# Mutating a minibinder against a NinB family protein

The starting design was an 83-residue helical minibinder that sat with its second helix against a NinB family protein from Xanthomonadales. All structures and binding effects here were predicted by computation, and none was measured.

Target sequence: MKLATESDRTRFIAFVQGQPLPLDVDCKPWRKSRSNDQNAMLWAMYAPLAEHMGYDAEDVHEWMCGHFWGWKDIKVPKTPRNPEGLASVPMRSTTRDENGKRNVIDKATFSKFVEMVDRVAAQAGVFIPMREAA

Starting design: MRELLRLLERRGLDPDIAFVLYMAFAPEGKGSPKAAKEILEEVKRRYGEDSEIYRKAVEAARELARELDRRFGRDFEAELEAQ

Here is the predicted structure of the unmutated complex.
Amino acid sequence: MKLATESDRTRFIAFVQGQPLPLDVDCKPWRKSRSNDQNAMLWAMYAPLAEHMGYDAEDVHEWMCGHFWGWKDIKVPKTPRNPEGLASVPMRSTTRDENGKRNVIDKATFSKFVEMVDRVAAQAGVFIPMREAA
Amino acid sequence: MRELLRLLERRGLDPDIAFVLYMAFAPEGKGSPKAAKEILEEVKRRYGEDSEIYRKAVEAARELARELDRRFGRDFEAELEAQ
């Protein structure tokens, strides 16, 4: 839970006062993470492309990651439409490494990823408006 | 998925063009022959109707549509060629 305003603080205090004891509470200063800024920019870029093709932004993101880093096969439940029980997933994402461990890509890699997204959109004839990460 | 992308790439197609064509037809129930037609029109506009790039893109799209029709029982190839 993020406490951004004095109103948020007041609501949180009221909530804590209403809770039974014992209570375990952990508070720390909020920090805007670099991965949140990167995600906000990427989702803004994906929106026009996803709308053009009729997909969710999450699907677009997955495919962009696969295009940038490559794909690997994983085992999934077999179905009549997937009798081999294999699905392709990206080798990694912008925030998780090959093993699924959190690992946020650096600025240089993120810039190259954005260049790829813009280049791919151009090949599809889709205009992506410039957006600045907050 | 990798098999279908490699099929497109083996035709010597630009990797980004292959990727957007795959995206237009991928996954089951979400494919859009309309988006694929629009991508092919953009390739034609950028490179020319007589270009090798456009010819390869059209042939790759047909092959991908045919393979998806076989795998998923769809009519993508017919929809791709319809006006």

On binder helix 2, Asp16 formed a hydrogen bond with target His67 and a salt bridge with target Arg119. Binder Phe19, Val20 and Met23 covered a largely hydrophobic surface of target Met53, Trp63, Met64, His67 and Val120. The binder's N-terminus rested on target strand residues Trp71 and Ser88, while helix 3 reached target His52, Ala124 and Gly125. Below, residues belong to the binder unless marked as the target's.

## The loop and helix 3

I'd call p.Pro27Arg neutral for predicted binding. The loop proline had touched target Tyr55 and Trp63. Arginine kept only the former, but Tyr22 and Ala26 picked up the tryptophan, perhaps compensating. The mutation was not kept.

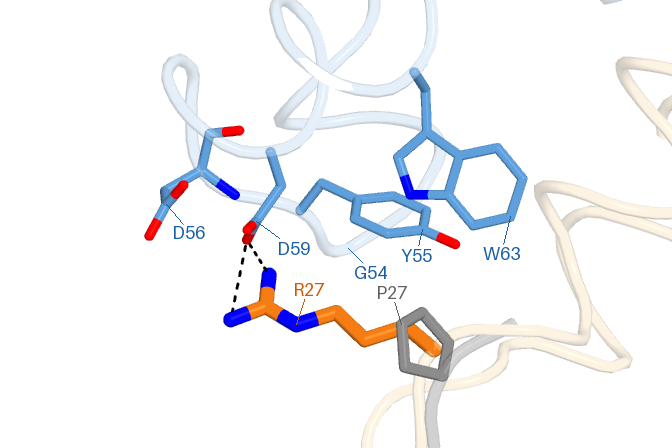
p.Pro27Arg near target Tyr55 and Trp63, with the old side chain gray, the new one orange and target residues blue. Throughout, dashed lines are the polar contacts of just the one model drawn; the text goes by what most predictions agree on, which may be fewer bonds.

Following p.Tyr47Glu, the binder was predicted to bind about as tightly as the starting design, which stayed in place. The helix 3 tyrosine had only grazed target Gln123, and glutamate found no lasting partner, so little seemed to be at stake.

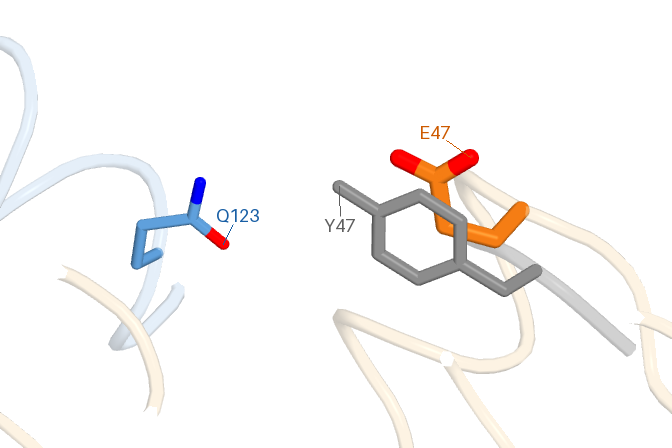
p.Tyr47Glu beside target Gln123.

Introduced into the starting design, p.Ala35Leu produced a predicted gain in binding and was carried forward. Alanine on helix 3 had hardly reached target His52 and Met53, whereas leucine settled against the methionine. This hydrophobic contact probably outweighed the packing lost at Pro27 and Glu38.

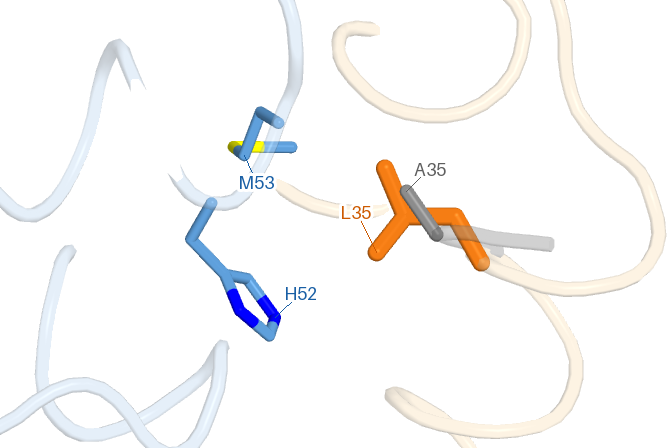
p.Ala35Leu beside target His52 and Met53.

## Helix 2 and its surroundings

It seemed from the prediction that the p.Phe19Leu mutant bound more strongly than the best design so far, and it took over. Leucine kept the ring's contacts with target Trp63, His67 and Val120 but gave up target Met64. The smaller side chain may have let the helix seat better: among other shifts, Tyr22 reached target Trp63.

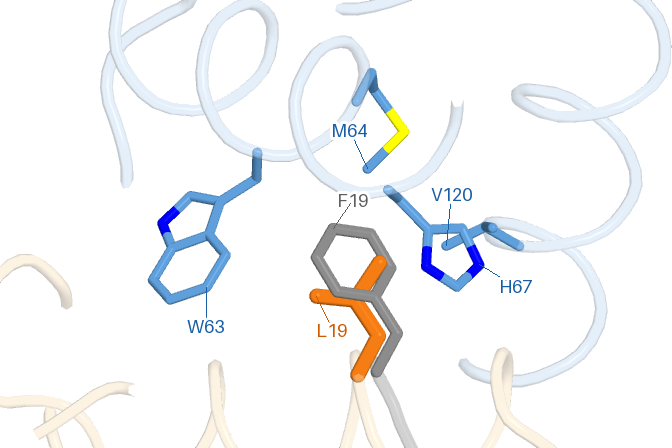
p.Phe19Leu among target Trp63, Met64, His67 and Val120.

I'd call p.Ile17Val/p.Phe72Glu neutral for modelled binding, and it was not kept. Valine lay against target Gln123 as isoleucine had, suggesting that a shorter hydrophobic side chain sufficed. Position 72, on helix 4, had no persistent target contact either way.

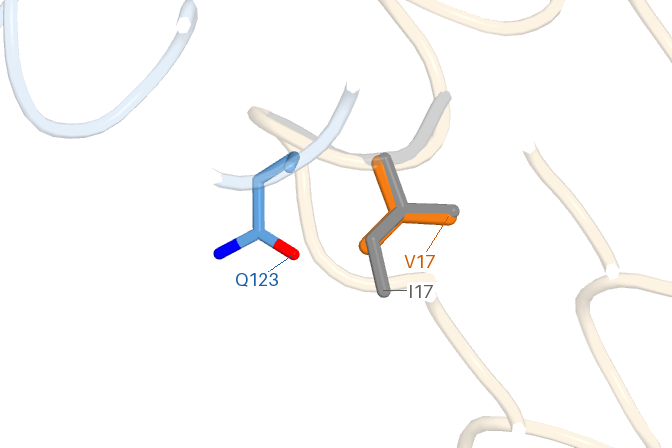
p.Ile17Val beside target Gln123.

Following p.Arg2His/p.Met23Arg/p.Ala24Ser/p.Tyr47Trp, the binder was predicted to bind far less tightly, and it could not be placed reliably. Previously, Arg2 had touched target Trp63, Trp71 and Ser88, Met23 had lain against target Tyr55 and Trp63, and Tyr47 had hydrogen-bonded to target Gln123. Burying a charge at position 23 was one plausible cost, but no mutation was isolated.

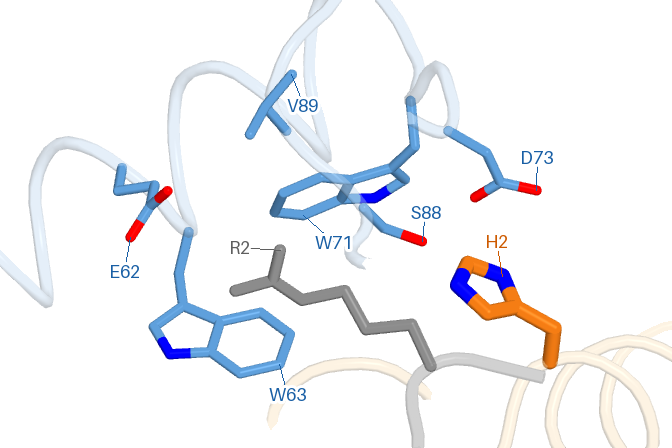
p.Arg2His laid onto the earlier design's pose, near target Trp63, Trp71 and Ser88.

Introduced into the best design so far, p.Arg2Tyr/p.Leu19Phe/p.Leu35Ala/p.Ile39Ala produced a loss in computed binding. Tyr2 held none of arginine's contacts, Ala35 drew back from target His52 and Met53, and position 39 remained marginal. Although Phe19 regained target Met64, undoing both beneficial leucines probably contributed to the loss.

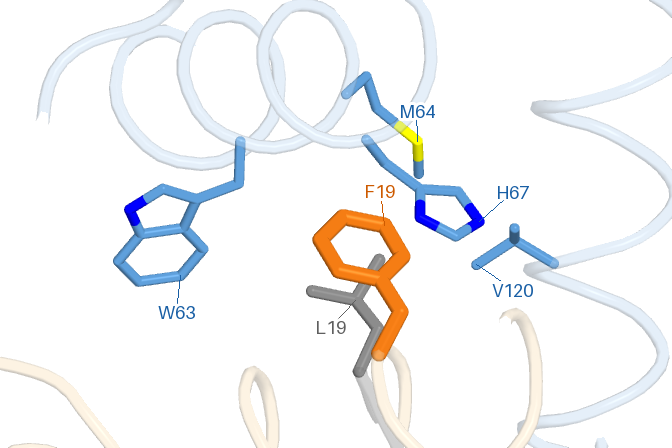
p.Leu19Phe among target Trp63, Met64, His67 and Val120.

## Around the target's aromatic residues

The p.Pro27Arg mutant, now made with both leucines present, seemed in the model to bind about as strongly as the best design so far and was not kept. Arginine reached target Tyr55, which proline no longer did, but Lys30 lost target Met53, possibly an even trade.

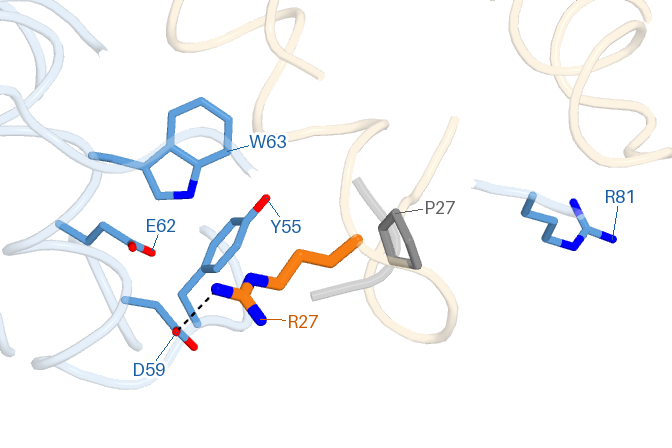
p.Pro27Arg near target Tyr55, Asp59 and Trp63.

I'd call p.Pro15Ser/p.Asp16Phe/p.Glu28Phe/p.Phe72Trp a loser for predicted binding by a wide margin. No dependable bound arrangement emerged. Pro15 and Phe72 had made little or no contact, while Glu28 had rested on target Tyr55. Phenylalanine could not reproduce the polar bonds from Asp16 to target His67 and Arg119, a likely but unisolated cause.

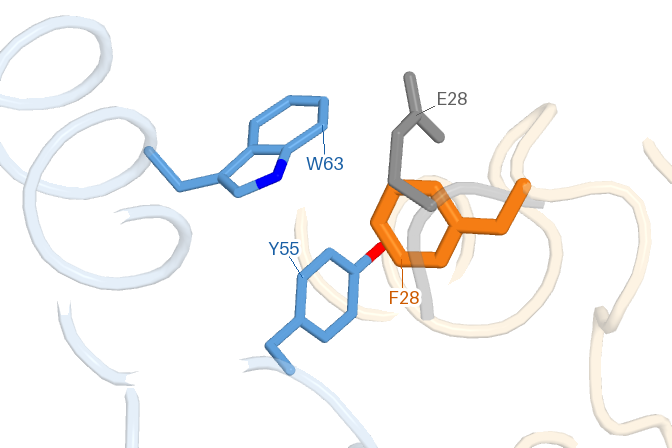
p.Glu28Phe laid onto the earlier design's pose, near target Tyr55 and Trp63.

Following p.Arg2Trp/p.Ala24Leu, the binder was expected to bind much less tightly, and its placement was uncertain. Arg2 had lain against target Trp63, Trp71 and Ser88, and Ala24 had just brushed target Met53. Both replacements added bulk, so crowding at either site was possible.

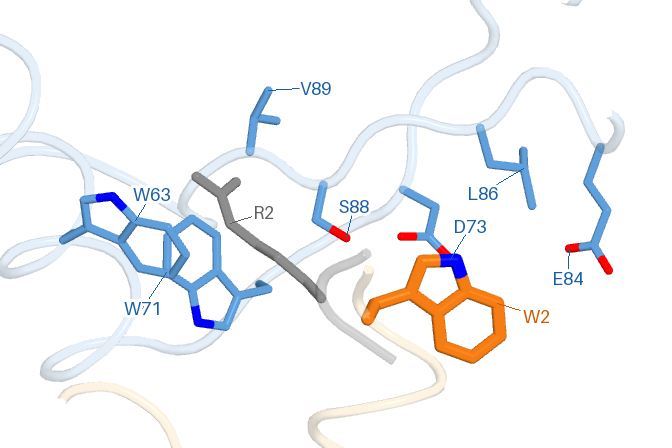
p.Arg2Trp laid onto the earlier design's pose, near target Trp63, Trp71 and Ser88.

Introduced into the best design so far, p.Arg2Met/p.Leu35Tyr/p.Ile39Gln/p.Arg46Lys produced a predicted loss in binding. Tyr35 added a hydrogen bond to the backbone of target His52, and Gln39 met target Gln123. However, positions 2 and 19 lost target Trp63, and position 46 lost target Ala122. The new polar groups apparently did not repay the lost packing.

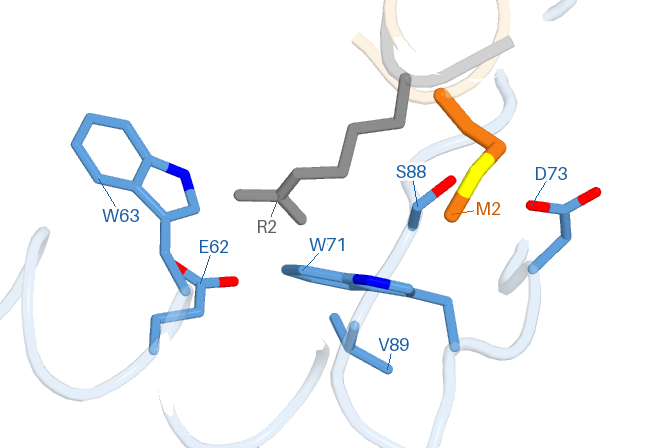
p.Arg2Met near target Trp63, Trp71 and Ser88.

## The starts of helices 1 and 2

It seemed that the p.Ile17Thr mutant bound far less strongly in the model than the best design so far. Isoleucine had packed against target Gln123, which threonine scarcely reached. Since the similarly sized valine had been tolerated, the polar hydroxyl was a likelier problem than size.

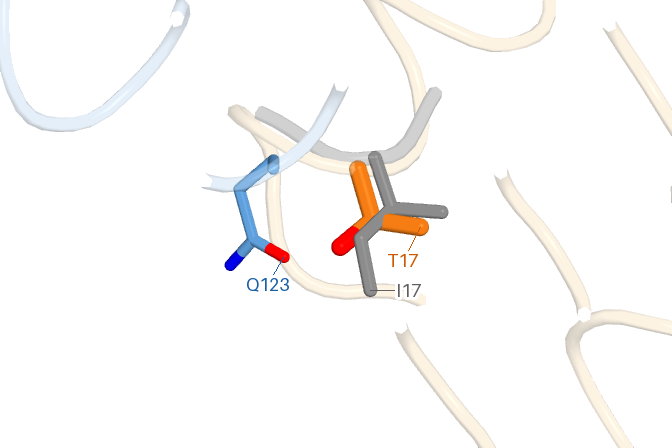
p.Ile17Thr beside target Gln123.

I'd call p.Arg2Leu neutral for predicted binding, and arginine stayed. Leucine lost target Trp63 but held target Trp71 and Ser88, suggesting that this site did not require a positive charge.

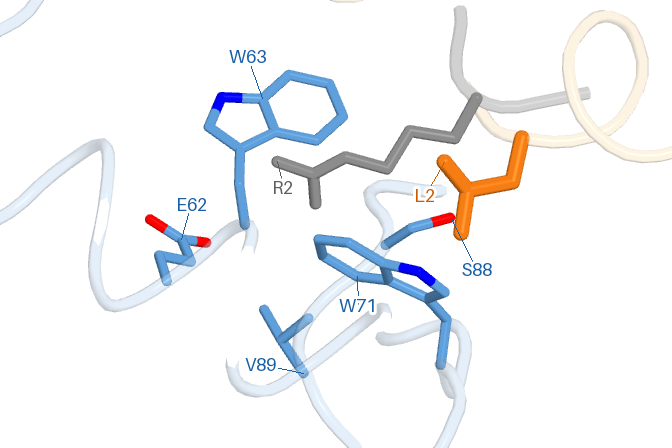
p.Arg2Leu near target Trp63, Trp71 and Ser88.

Following p.Asp16Glu, the binder was predicted to bind far less tightly. Glutamate preserved the salt bridge to target Arg119 and still touched target His67 and Val120, but the hydrogen bond to the histidine disappeared. One extra methylene apparently put the carboxylate where it could not serve both partners.

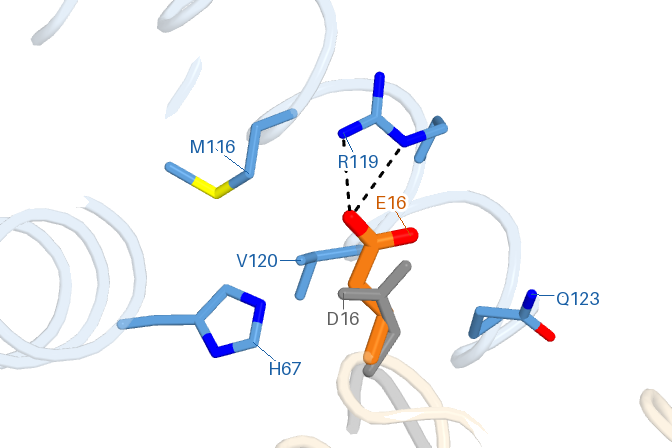
p.Asp16Glu among target His67, Arg119 and Val120.

Introduced into the best design so far, p.Asp16Gln/p.Glu28Met produced a large loss in computed binding. The binder sat differently: position 16 exchanged its usual partners for target Gln123 and Phe127, and position 28 left target Tyr55 to skim target Ser88. Removing the aspartate may have released an anchor, though the second mutation could also have contributed.

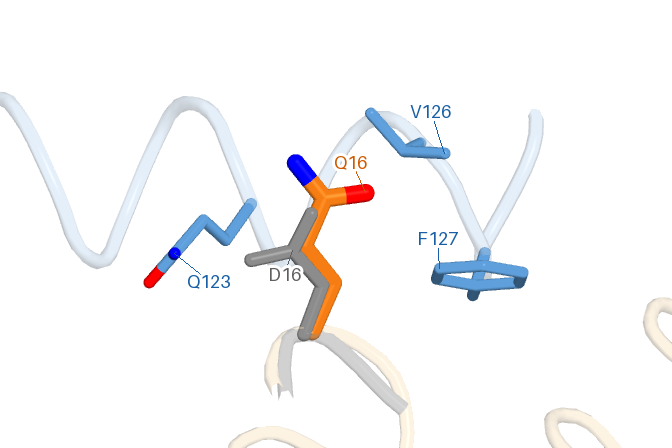
p.Asp16Gln near target Gln123, Val126 and Phe127, with the old binder laid onto the new pose.

## Around target Gln123 and the interface rim

It seemed from the prediction that the p.Tyr22Gly/p.Glu42Asn mutant bound more strongly than the best design so far, and both mutations were carried forward. Asn42 kept glutamate's contact with target Gly125 and added hydrogen bonds to the backbone of target Ala122 and Gln123. An amide can donate to the free carbonyls at a helix end, as a carboxylate cannot. Gly22 largely withdrew from target Trp63, and Leu5 gained that contact. Either change could have supplied the benefit.

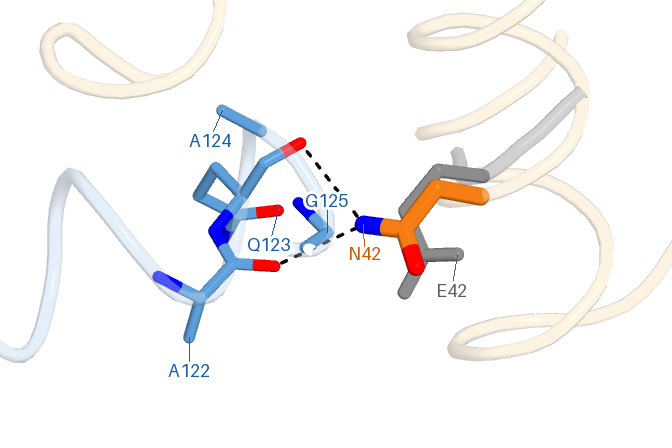
p.Glu42Asn beside target Ala122, Gln123, Ala124 and Gly125.

I'd call p.Val20Ala/p.Arg46Asn a loser for modelled binding. Ala20 no longer reached target Val120, and Asn46 gave up arginine's packing against target Ala122 and its hydrogen bond to target Gln123. Shortening both side chains probably loosened the hold on this target helix, despite a new salt bridge from Arg2 to target Asp73.

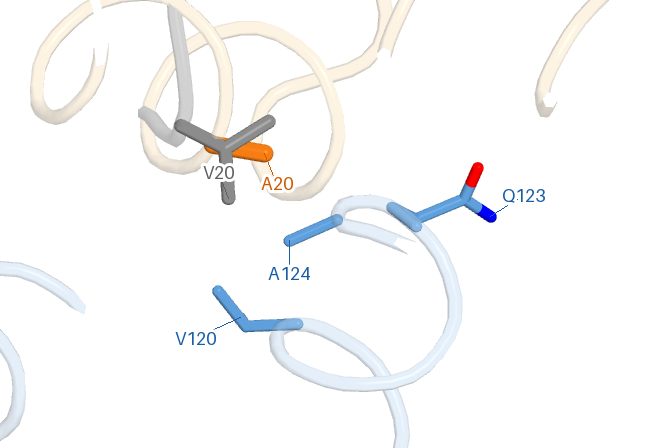
p.Val20Ala near target Val120, Gln123 and Ala124.

Following p.Arg2Val/p.Leu13Ile/p.Pro27Arg/p.Arg62Leu, the binder was predicted to bind more tightly, and all four mutations were kept. Val2 still lay against target Trp71 and Ser88, though it lost target Trp63 and a hydrogen bond to the serine's backbone. Where proline had made no lasting contact, Arg27 packed against target Gly54 and Tyr55 and formed backbone-involving hydrogen bonds with target Met53 and Tyr55. Positions 13 and 62 stayed off the target. Since p.Pro27Arg alone had twice been neutral in earlier backgrounds, the gain could not be assigned to it.

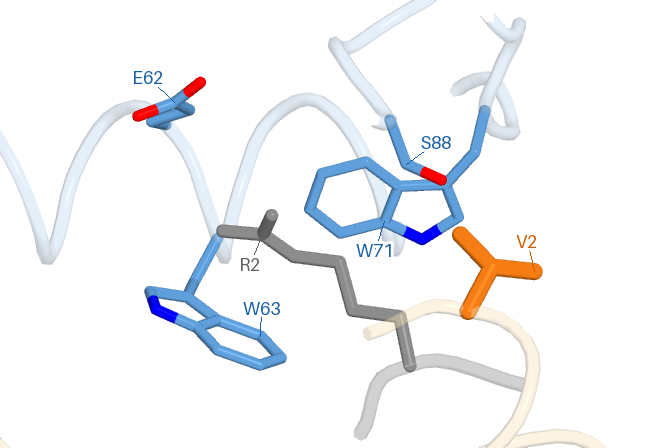
p.Arg2Val near target Trp63, Trp71 and Ser88.

## The whole interface

This mutant was the best design overall, with far better predicted binding than the start. It carried p.Arg2Val/p.Leu13Ile/p.Phe19Leu/p.Tyr22Gly/p.Pro27Arg/p.Ala35Leu/p.Glu42Asn/p.Arg62Leu.

Final design: MVELLRLLERRGIDPDIALVLGMAFAREGKGSPKLAKEILENVKRRYGEDSEIYRKAVEAALELARELDRRFGRDFEAELEAQ

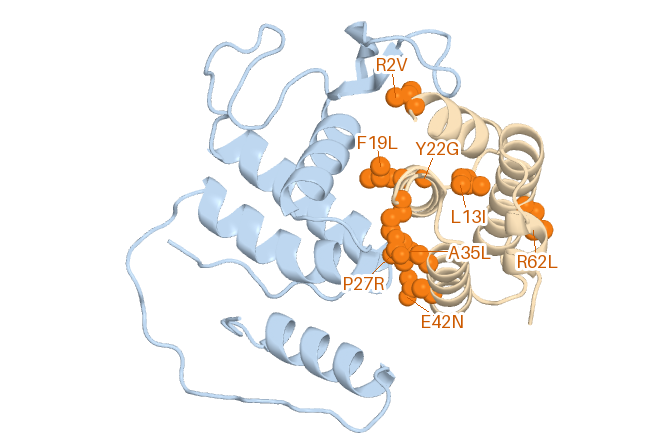
The final complex, with the target pale blue, the binder pale orange and side chains that differ from the start as orange spheres.

The predictions favored a mostly aliphatic helix 2 with a precisely placed aspartate at position 16, linking target His67 and Arg119. Position 17 suited isoleucine or valine against target Gln123, and position 19 preferred leucine to phenylalanine against target Trp63, His67 and Val120. Val20 and Met23 completed this face, though neither was changed alone.

Around that core, the predictions favored leucine at position 35 against target Met53 and accepted an aliphatic residue at position 2 against target Trp71 and Ser88. Asn42 and Arg46 at the end of the target helix, and Arg27 along the loop at target Tyr55, supplied hydrogen bonds, with support only from combined mutations.

The clearest things to avoid were lengthening Asp16 and putting polar threonine at position 17. Less certainly, the predictions disfavored a charge at position 23, added bulk at positions 2 and 24 together, and shortening positions 20 and 46 together.